Substitutions in a minibinder against BolA

The target was the cell division protein BolA from Gammaproteobacteria.

Target sequence: MESTQIAALLESAFPDCRISVEGGDGKFMVTAVGDAFDGLNAVKRQQAVYRVLNGHISSGAIHAVTMRLSTPAEQASSSS

Starting binder sequence: SNGFDADDYPPDVVEFAAILLPAAMAGESDSEVRRLAREAARKLSKRKMRRLVELLSPVGREFPNPHIRRLLRIAREVDEAQ

The predicted pose of the binder on its target:
């Protein structure tokens, strides 16, 4: 499975988020920024992404996923 | 009525769950996941470490995959070793 395919899945599920997917060889890093995460704690944010990807993780099409999930306000606070 | 809700847990327990889940899903080794679980056990009270294991259990039922099963086993071992 390719990073562009993963990005397309996530963009479809989170149309108001900025999605970036990097990686290959079954190992991917997902960055998602959007107001959809507002009011959700870190575990709930991860669950929302796992709901989209779990079928591919269970099948082995995705071997490993790292995630960075934030709101635009949180990202702005951490920028240099 | 068996819905999981992370809002029912202390913030520090939720923070460690949010560290452990991605580490397991990233394919980190058992020794690396265990090291992170031991760090949680050291920083949390024994009661809160038990709560962490309780938080992770329904996640494993919702997302049945080998990474989450492995995490649950390791977290339980660390909790029981206290």
């Amino acid at each position: 499975m390719e990073s562009t395919q993963i990005a397309a899945l996530l963009e479809s599920a989170f149309p108001d988020c900025r999605i970036s997917v990097e990686g290959g060889d079954g190992k991917f890093m997902v960055t998602a920024v959007g107001d959809a995460f507002d009011g959700l704690n870190a575990v709930k944010r991860q669950q929302a992404v796992y709901r989209v990807l779990n079928g591919h993780i269970s099948s082995g099409a995705i071997h490993a996923v790292t995630m960075r999930l934030s709101t635009p306000a949180e990202q702005a606070s951490s920028s240099s | 009525s068996n819905g999981f809700d992370a809002d029912d847990y202390p913030p520090d327990v939720v923070e460690f769950a949010a560290i452990l889940l991605p580490a397991a899903m990233a394919g980190e080794s058992d020794s690396e996941v265990r090291r992170l679980a031991r760090e949680a056990a050291r920083k949390l009270s024994k009661r809160k470490m038990r709560r962490l294991v309780e938080l992770l259990s329904p996640v494993g039922r919702e997302f049945p995959n080998p990474h989450i099963r492995r995490l649950l086993r390791i977290a339980r071992e660390v909790d029981e070793a206290q």

All structures and binding effects described here were predicted by computation, and none was measured in a laboratory.

The first mutant, G27S/E62I, changed a binder loop glycine that grazed the target's A64 and a helix 3 glutamate that made a hydrogen bond to the target's Q47 and a salt bridge with its R51. It ranked lower than the starting design, which remained the parent, the best design so far and the basis for the next mutant. No reliable bound arrangement emerged, so neither substitution could be singled out.

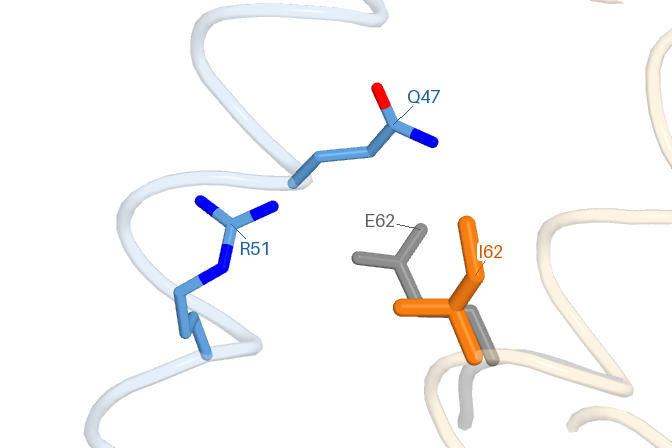
E62I is shown near Q47 and R51, with the old side chain in gray, the new one in orange and these target residues in blue. These views use one predicted model apiece and draw its polar contacts as dashes; a bond that most other predictions lack is treated as absent in the text.

F63H replaced a binder loop phenylalanine that lay against Q47, Y50, R51 and N54 on a helical surface of the target. The mutant ranked far lower and could not be placed on BolA with confidence. Histidine is smaller and more polar, and probably covered this surface less well than a phenyl ring.

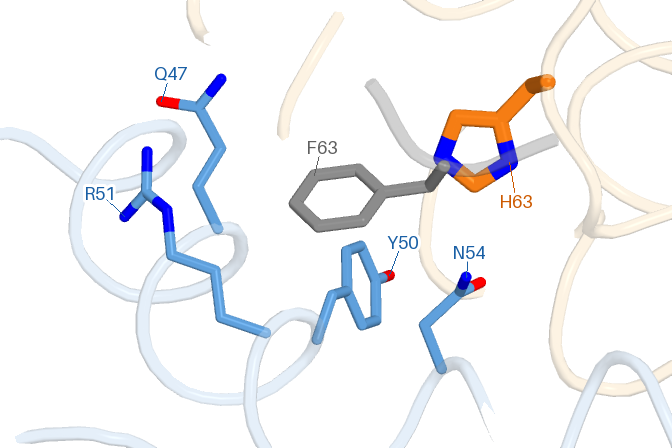
F63H is overlaid on the parent's pose beside target residues Q47, Y50, R51 and N54.

G27A added a methyl group to the binder glycine at the edge of the target's A64. It ranked higher and became the parent. The alanine made no lasting contact with BolA, so contacts did not explain the gain. Alanine allows fewer backbone conformations than glycine and may have steadied the loop.

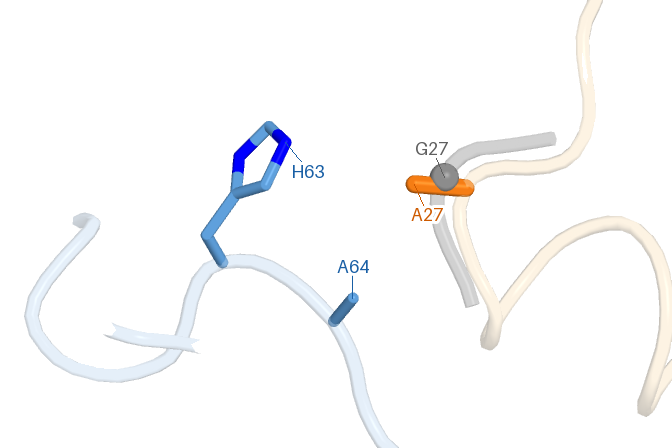
G27A is shown with target residues H63 and A64.

In P58G/H67S, the binder gave up a helix 3 proline with no regular partner on BolA and a helix 4 histidine that rested on the target's H63 and hydrogen-bonded to its backbone. This mutant ranked far higher, and both substitutions were carried forward. Neither new residue kept hold of the target, but the binder's M25, L55 and V59 now packed against the target's A64, V43 and Y50, respectively. Removing a proline may have let helix 3 settle closer, although neither substitution was tested alone.

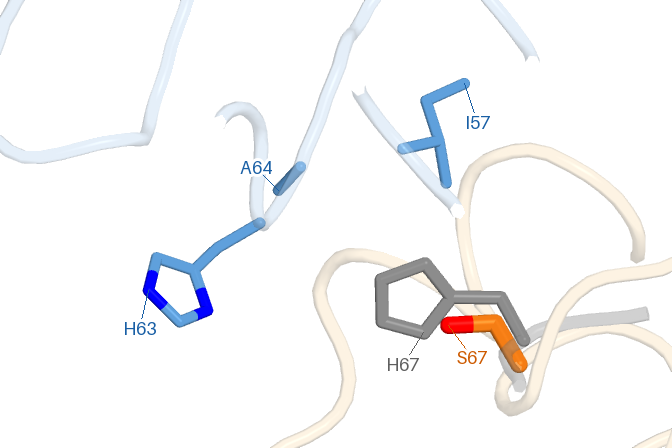
H67S is shown with target residues I57, H63 and A64.

D5N removed the charge from a binder loop aspartate that formed a salt bridge with the target's K44. The ranking hardly moved, and the parent was kept. Asparagine made a hydrogen bond to the same lysine, suggesting that a neutral polar partner was sufficient here.

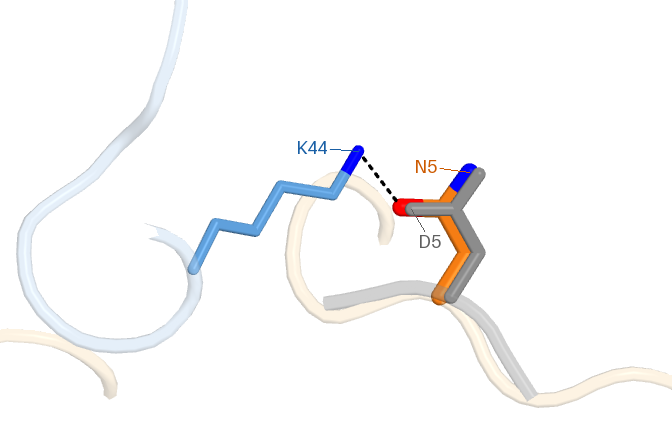
D5N is shown beside the target's K44.

D5W/V59Y put aromatic rings in place of that aspartate, the partner of the target's K44, and a helix 3 valine that touched the target's Q47 and Y50. The pair ranked far lower, with no dependable model of the complex. Tyrosine may have crowded a space suited to valine, or tryptophan may have been a poor partner for the lysine; the effects could not be separated.

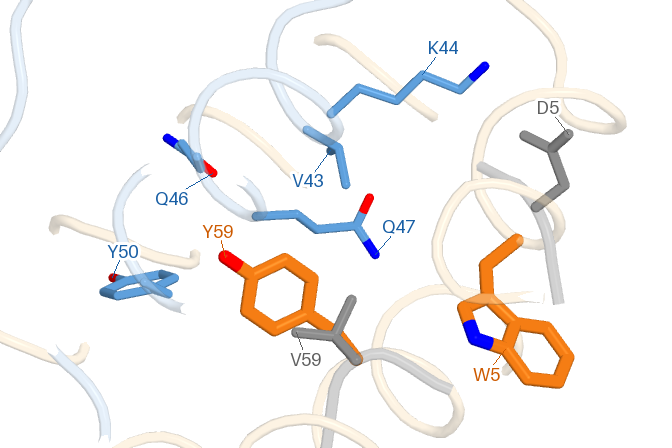
V59Y and D5W are shown with target residues V43, K44, Q46, Q47 and Y50.

P64N/N65M altered neighbors in a binder loop. The backbone of P64 hydrogen-bonded to the target's N54 and S58, while N65 hydrogen-bonded to that same N54 and lay against the target's I57 and S58. The mutant ranked about level with the parent and was not adopted. The new asparagine only brushed S58, the methionine spread over the target's Y50, N54 and I57, and the binder's V59 left Y50. New nonpolar packing may have offset the lost hydrogen bonds.

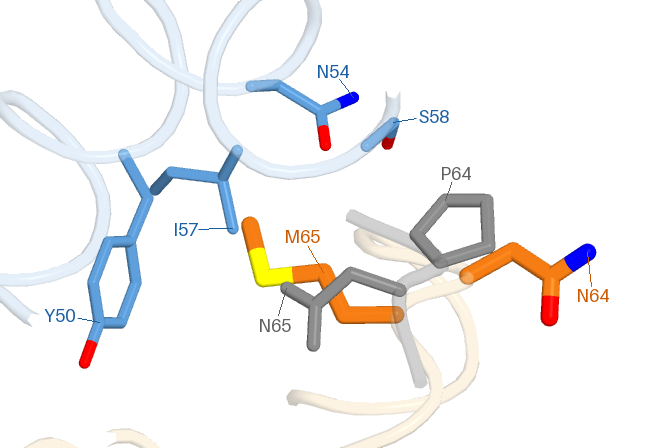
N65M and P64N are shown with target residues Y50, N54, I57 and S58.

E62S shortened the binder glutamate that reached the target's Q47 and R51. It ranked lower. Serine made no persistent contact, probably because it was too short to reach either residue. Its weaker tendency to form a helix could also have mattered, so the result did not establish a need for negative charge.

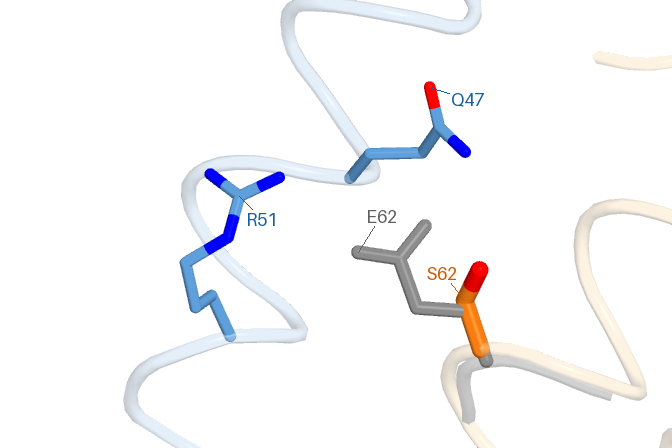
E62S is shown with target residues Q47 and R51.

D5A/D7E changed both binder aspartates that paired with the target's K44; D7 also packed against that lysine and hydrogen-bonded to the target's N41. The result ranked far lower than the parent. Alanine scarcely met K44, glutamate only skimmed N41 and K44, and the binder's M25, V59 and P64 lost contacts farther away. Since glutamate kept the charge, the geometry of this polar cluster probably mattered, though the loss of a polar group at position 5 may have contributed.

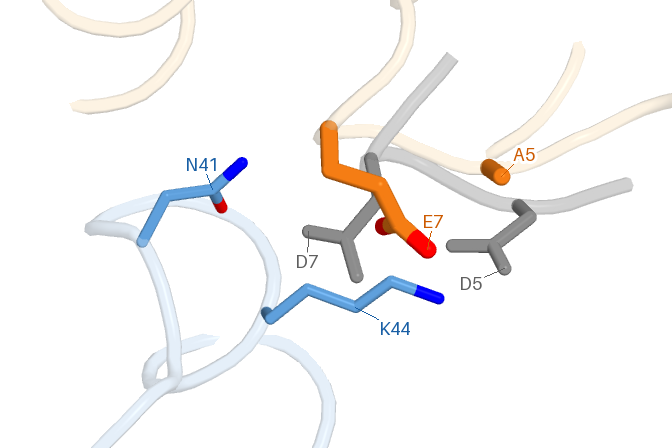
D7E and D5A are shown with target residues N41 and K44.

F63N placed a small amide where the binder's phenyl ring had covered the target's Q47, Y50, R51 and N54. This mutant ranked far lower. Asparagine reached only Y50, while the binder's V59 lost its packing on that tyrosine and P64 its bond to the target's N54. Together with F63H, this pointed to a need for a large hydrophobic side chain.

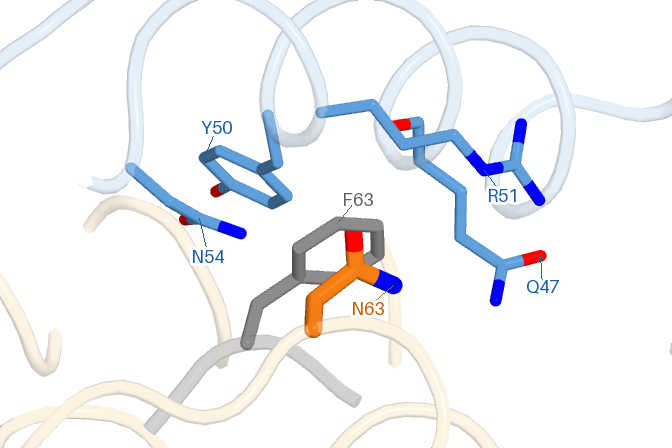
F63N is shown with target residues Q47, Y50, R51 and N54.

M25V exchanged a methionine in binder helix 1, which lay across the target's Y50, I57, A64 and V65, for a short branched residue. The substitution ranked lower. Valine retained only A64, and the binder's V59 came away from Y50. It apparently lacked the reach to span this largely nonpolar patch.

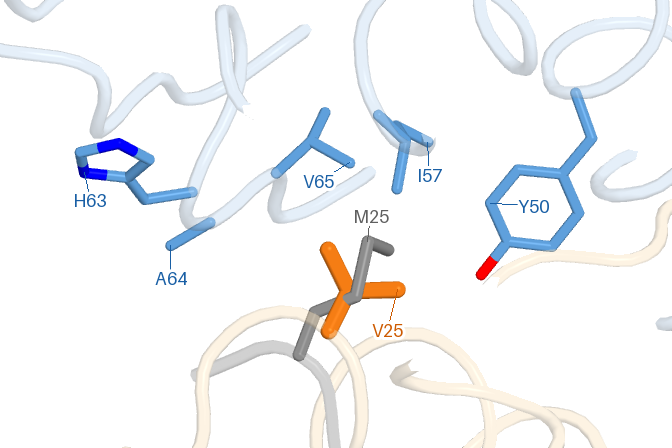
M25V is shown with target residues Y50, I57, H63, A64 and V65.

M25H/N65F replaced the same methionine along with the binder asparagine that bonded to the target's N54 and touched its I57 and S58. The combination ranked lower. On the target, histidine met I57 and A64, and phenylalanine met Y50, N54 and I57. The binder's P64 lost its backbone hydrogen bonds to BolA, and V59 its contact with Y50. Histidine may have filled the methionine's site poorly, but the phenylalanine could equally have displaced the loop.

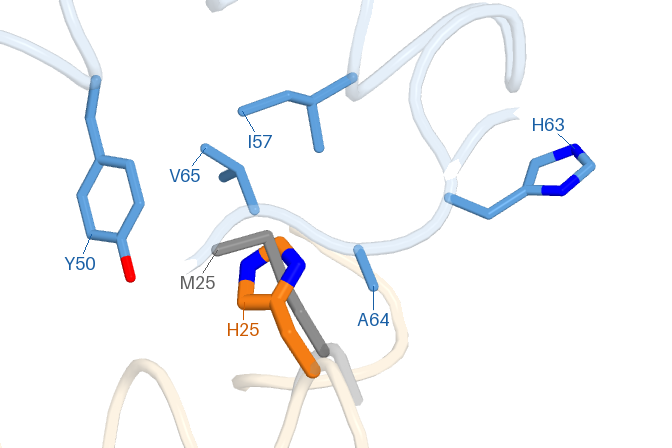
M25H is shown with target residues Y50, I57, H63, A64 and V65.

L21F/A26G changed binder helix 1, where leucine rested on the target's Y50 and alanine lightly touched its A64. This pair ranked lower than the parent. Phenylalanine still met Y50 and glycine grazed the target's H63 and A64, but the binder's M25, V59 and P64 each lost contact with a partner. Either a bulky ring shifting the fit or a glycine loosening the helix could have been responsible.

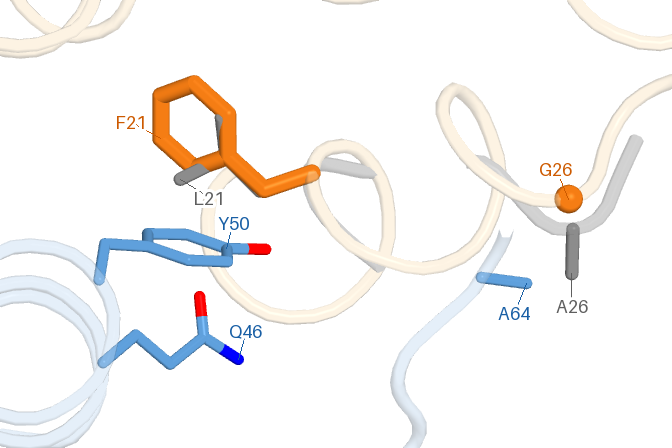
L21F and A26G are shown with target residues Q46, Y50 and A64.

P22D replaced a proline in binder helix 1 that made only glancing contact with the target's Q46, Y50, V65 and M67. The mutant ranked far higher and became the parent. Aspartate hydrogen-bonded to Q46, and the binder's L21 now packed against the target's V43 and Q46. The binder's M25 left the target's A64 but gained a hydrogen bond between its own backbone and that of V65, in a target strand. The gain probably reflected the new polar contact, a more regular helix without proline, or both.

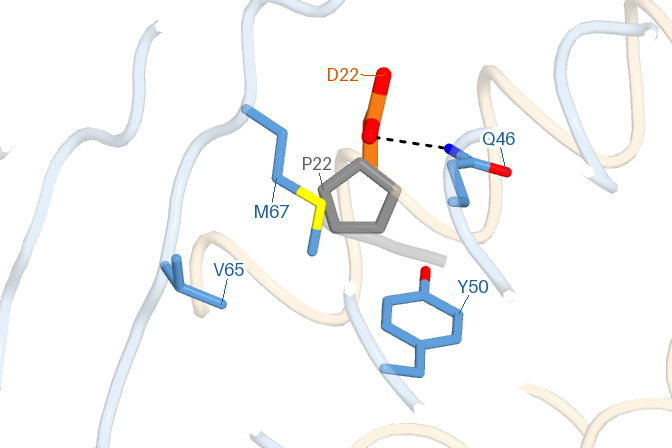
P22D is shown with target residues Q46, Y50, V65 and M67.

F4Q/M25Y altered a binder loop phenylalanine that just reached the target's Q47 and the methionine now seated on the target's Y50, I57 and V65. It ranked lower than the new parent. Glutamine found no steady partner, while tyrosine kept the methionine's contacts, including the backbone bond. The binder's V59 and P64 lost their links to the target's Y50 and N54, so the rigid ring may have disturbed the fit, although F4Q could have shared the cost.

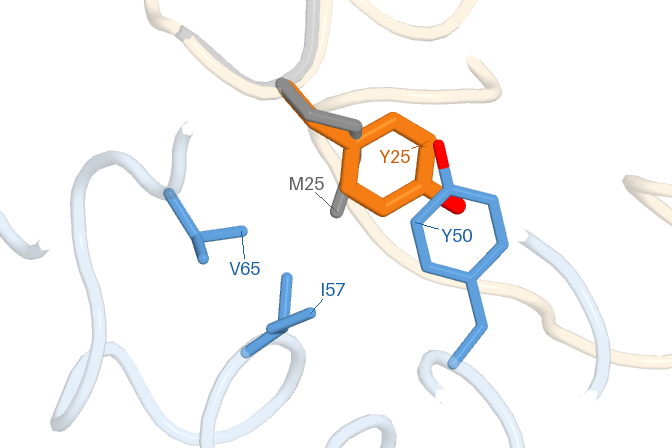
M25Y is shown with target residues Y50, I57 and V65.

A18I/A26M enlarged two alanines in binder helix 1. A18 sat against the target's A42 and made a backbone hydrogen bond to its Q46, and A26 skimmed the target's A64, V65 and T66. The mutant ranked far lower. Isoleucine touched the target's A42, V43 and Q46, and methionine remained peripheral. Meanwhile the binder's L21 lost its packing on V43 and Q46, and D7 its bond to the target's N41. Isoleucine may have acted as a wedge, but it was not tested alone.

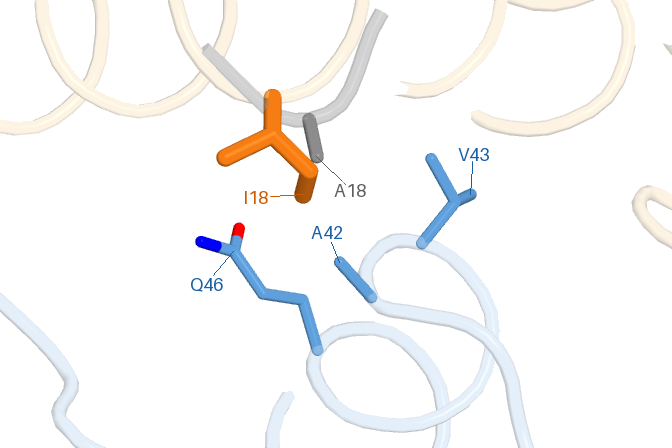
A18I is shown with target residues A42, V43 and Q46.

E62D took a methylene group out of the binder glutamate that engaged the target's Q47 and R51. The ranking was essentially unchanged, and the parent stayed. Aspartate made only faint contact with Q47 and no salt bridge, suggesting that the bridge contributed little in this parent.

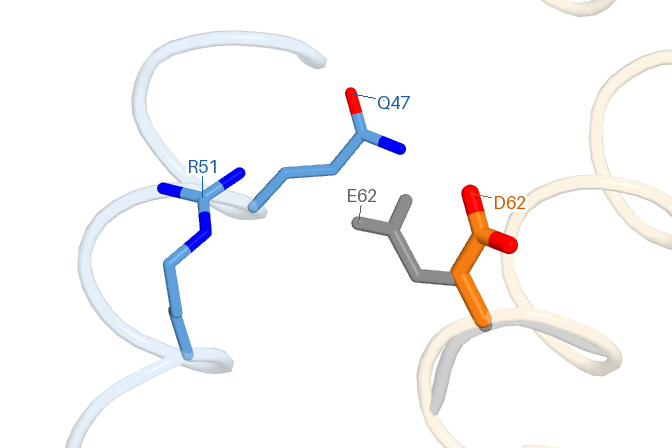
E62D is shown with target residues Q47 and R51.

E62K reversed the charge of the same binder residue facing the target's Q47 and R51. It ranked about the same as the parent and was not carried forward. Lysine was tolerated even with its positive charge near R51, further evidence that the salt bridge was dispensable. The contacts did not explain why serine had fared worse, though that substitution was made in an earlier parent.

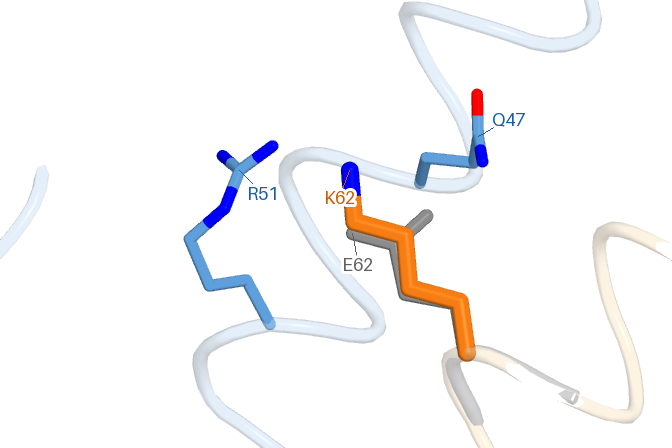
E62K is shown with target residues Q47 and R51.

M25Q put a polar side chain of similar length in place of the binder methionine on the target's Y50, I57 and V65. It ranked lower. Glutamine preserved those contacts and the backbone bond to V65, and the binder's I68 even gained contact with Y50. Lost contacts were therefore not the explanation; more likely, an amide was costlier than methionine to bury against a nonpolar surface.

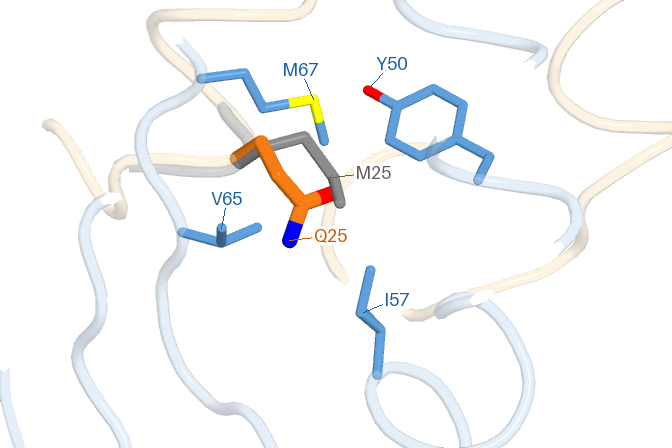
M25Q is shown with target residues Y50, I57, V65 and M67.

The best design overall carried P22D/G27A/P58G/H67S. It ranked far higher than the starting design, and its interface was predicted with confidence.

Final binder sequence: SNGFDADDYPPDVVEFAAILLDAAMAAESDSEVRRLAREAARKLSKRKMRRLVELLSGVGREFPNPSIRRLLRIAREVDEAQ

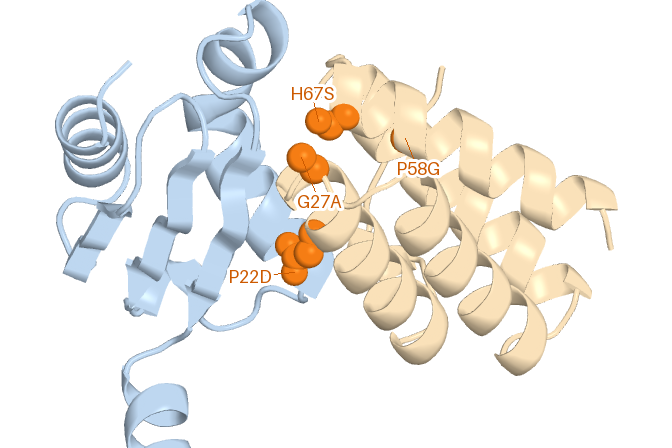
The whole final complex is shown with the target in pale blue, the binder in pale orange and the side chains that differ from the start as orange spheres.

Against BolA, the predictions favored hydrophobic cover around the target's Y50, supplied by a phenyl ring at binder position 63 and a long, flexible methionine at position 25. Smaller or more polar replacements ranked lower at both. They also favored aspartate at binder position 22, bonded to the target's Q46, with the binder's L21 and L55 on the target's V43 and its V59 on Y50. Near the target's N41 and K44, they supported keeping aspartate at binder position 7 and aspartate or asparagine at position 5. Charge at binder position 62 mattered little in the final parent.

Both large gains involved removing a proline from a binder helix, although P58G was inseparable from H67S, and alanine was preferred to glycine at loop position 27. The predictions also argued against extra bulk at closely fitted binder positions such as 18, 21 and 59, a more tentative lesson because each was enlarged only alongside another substitution.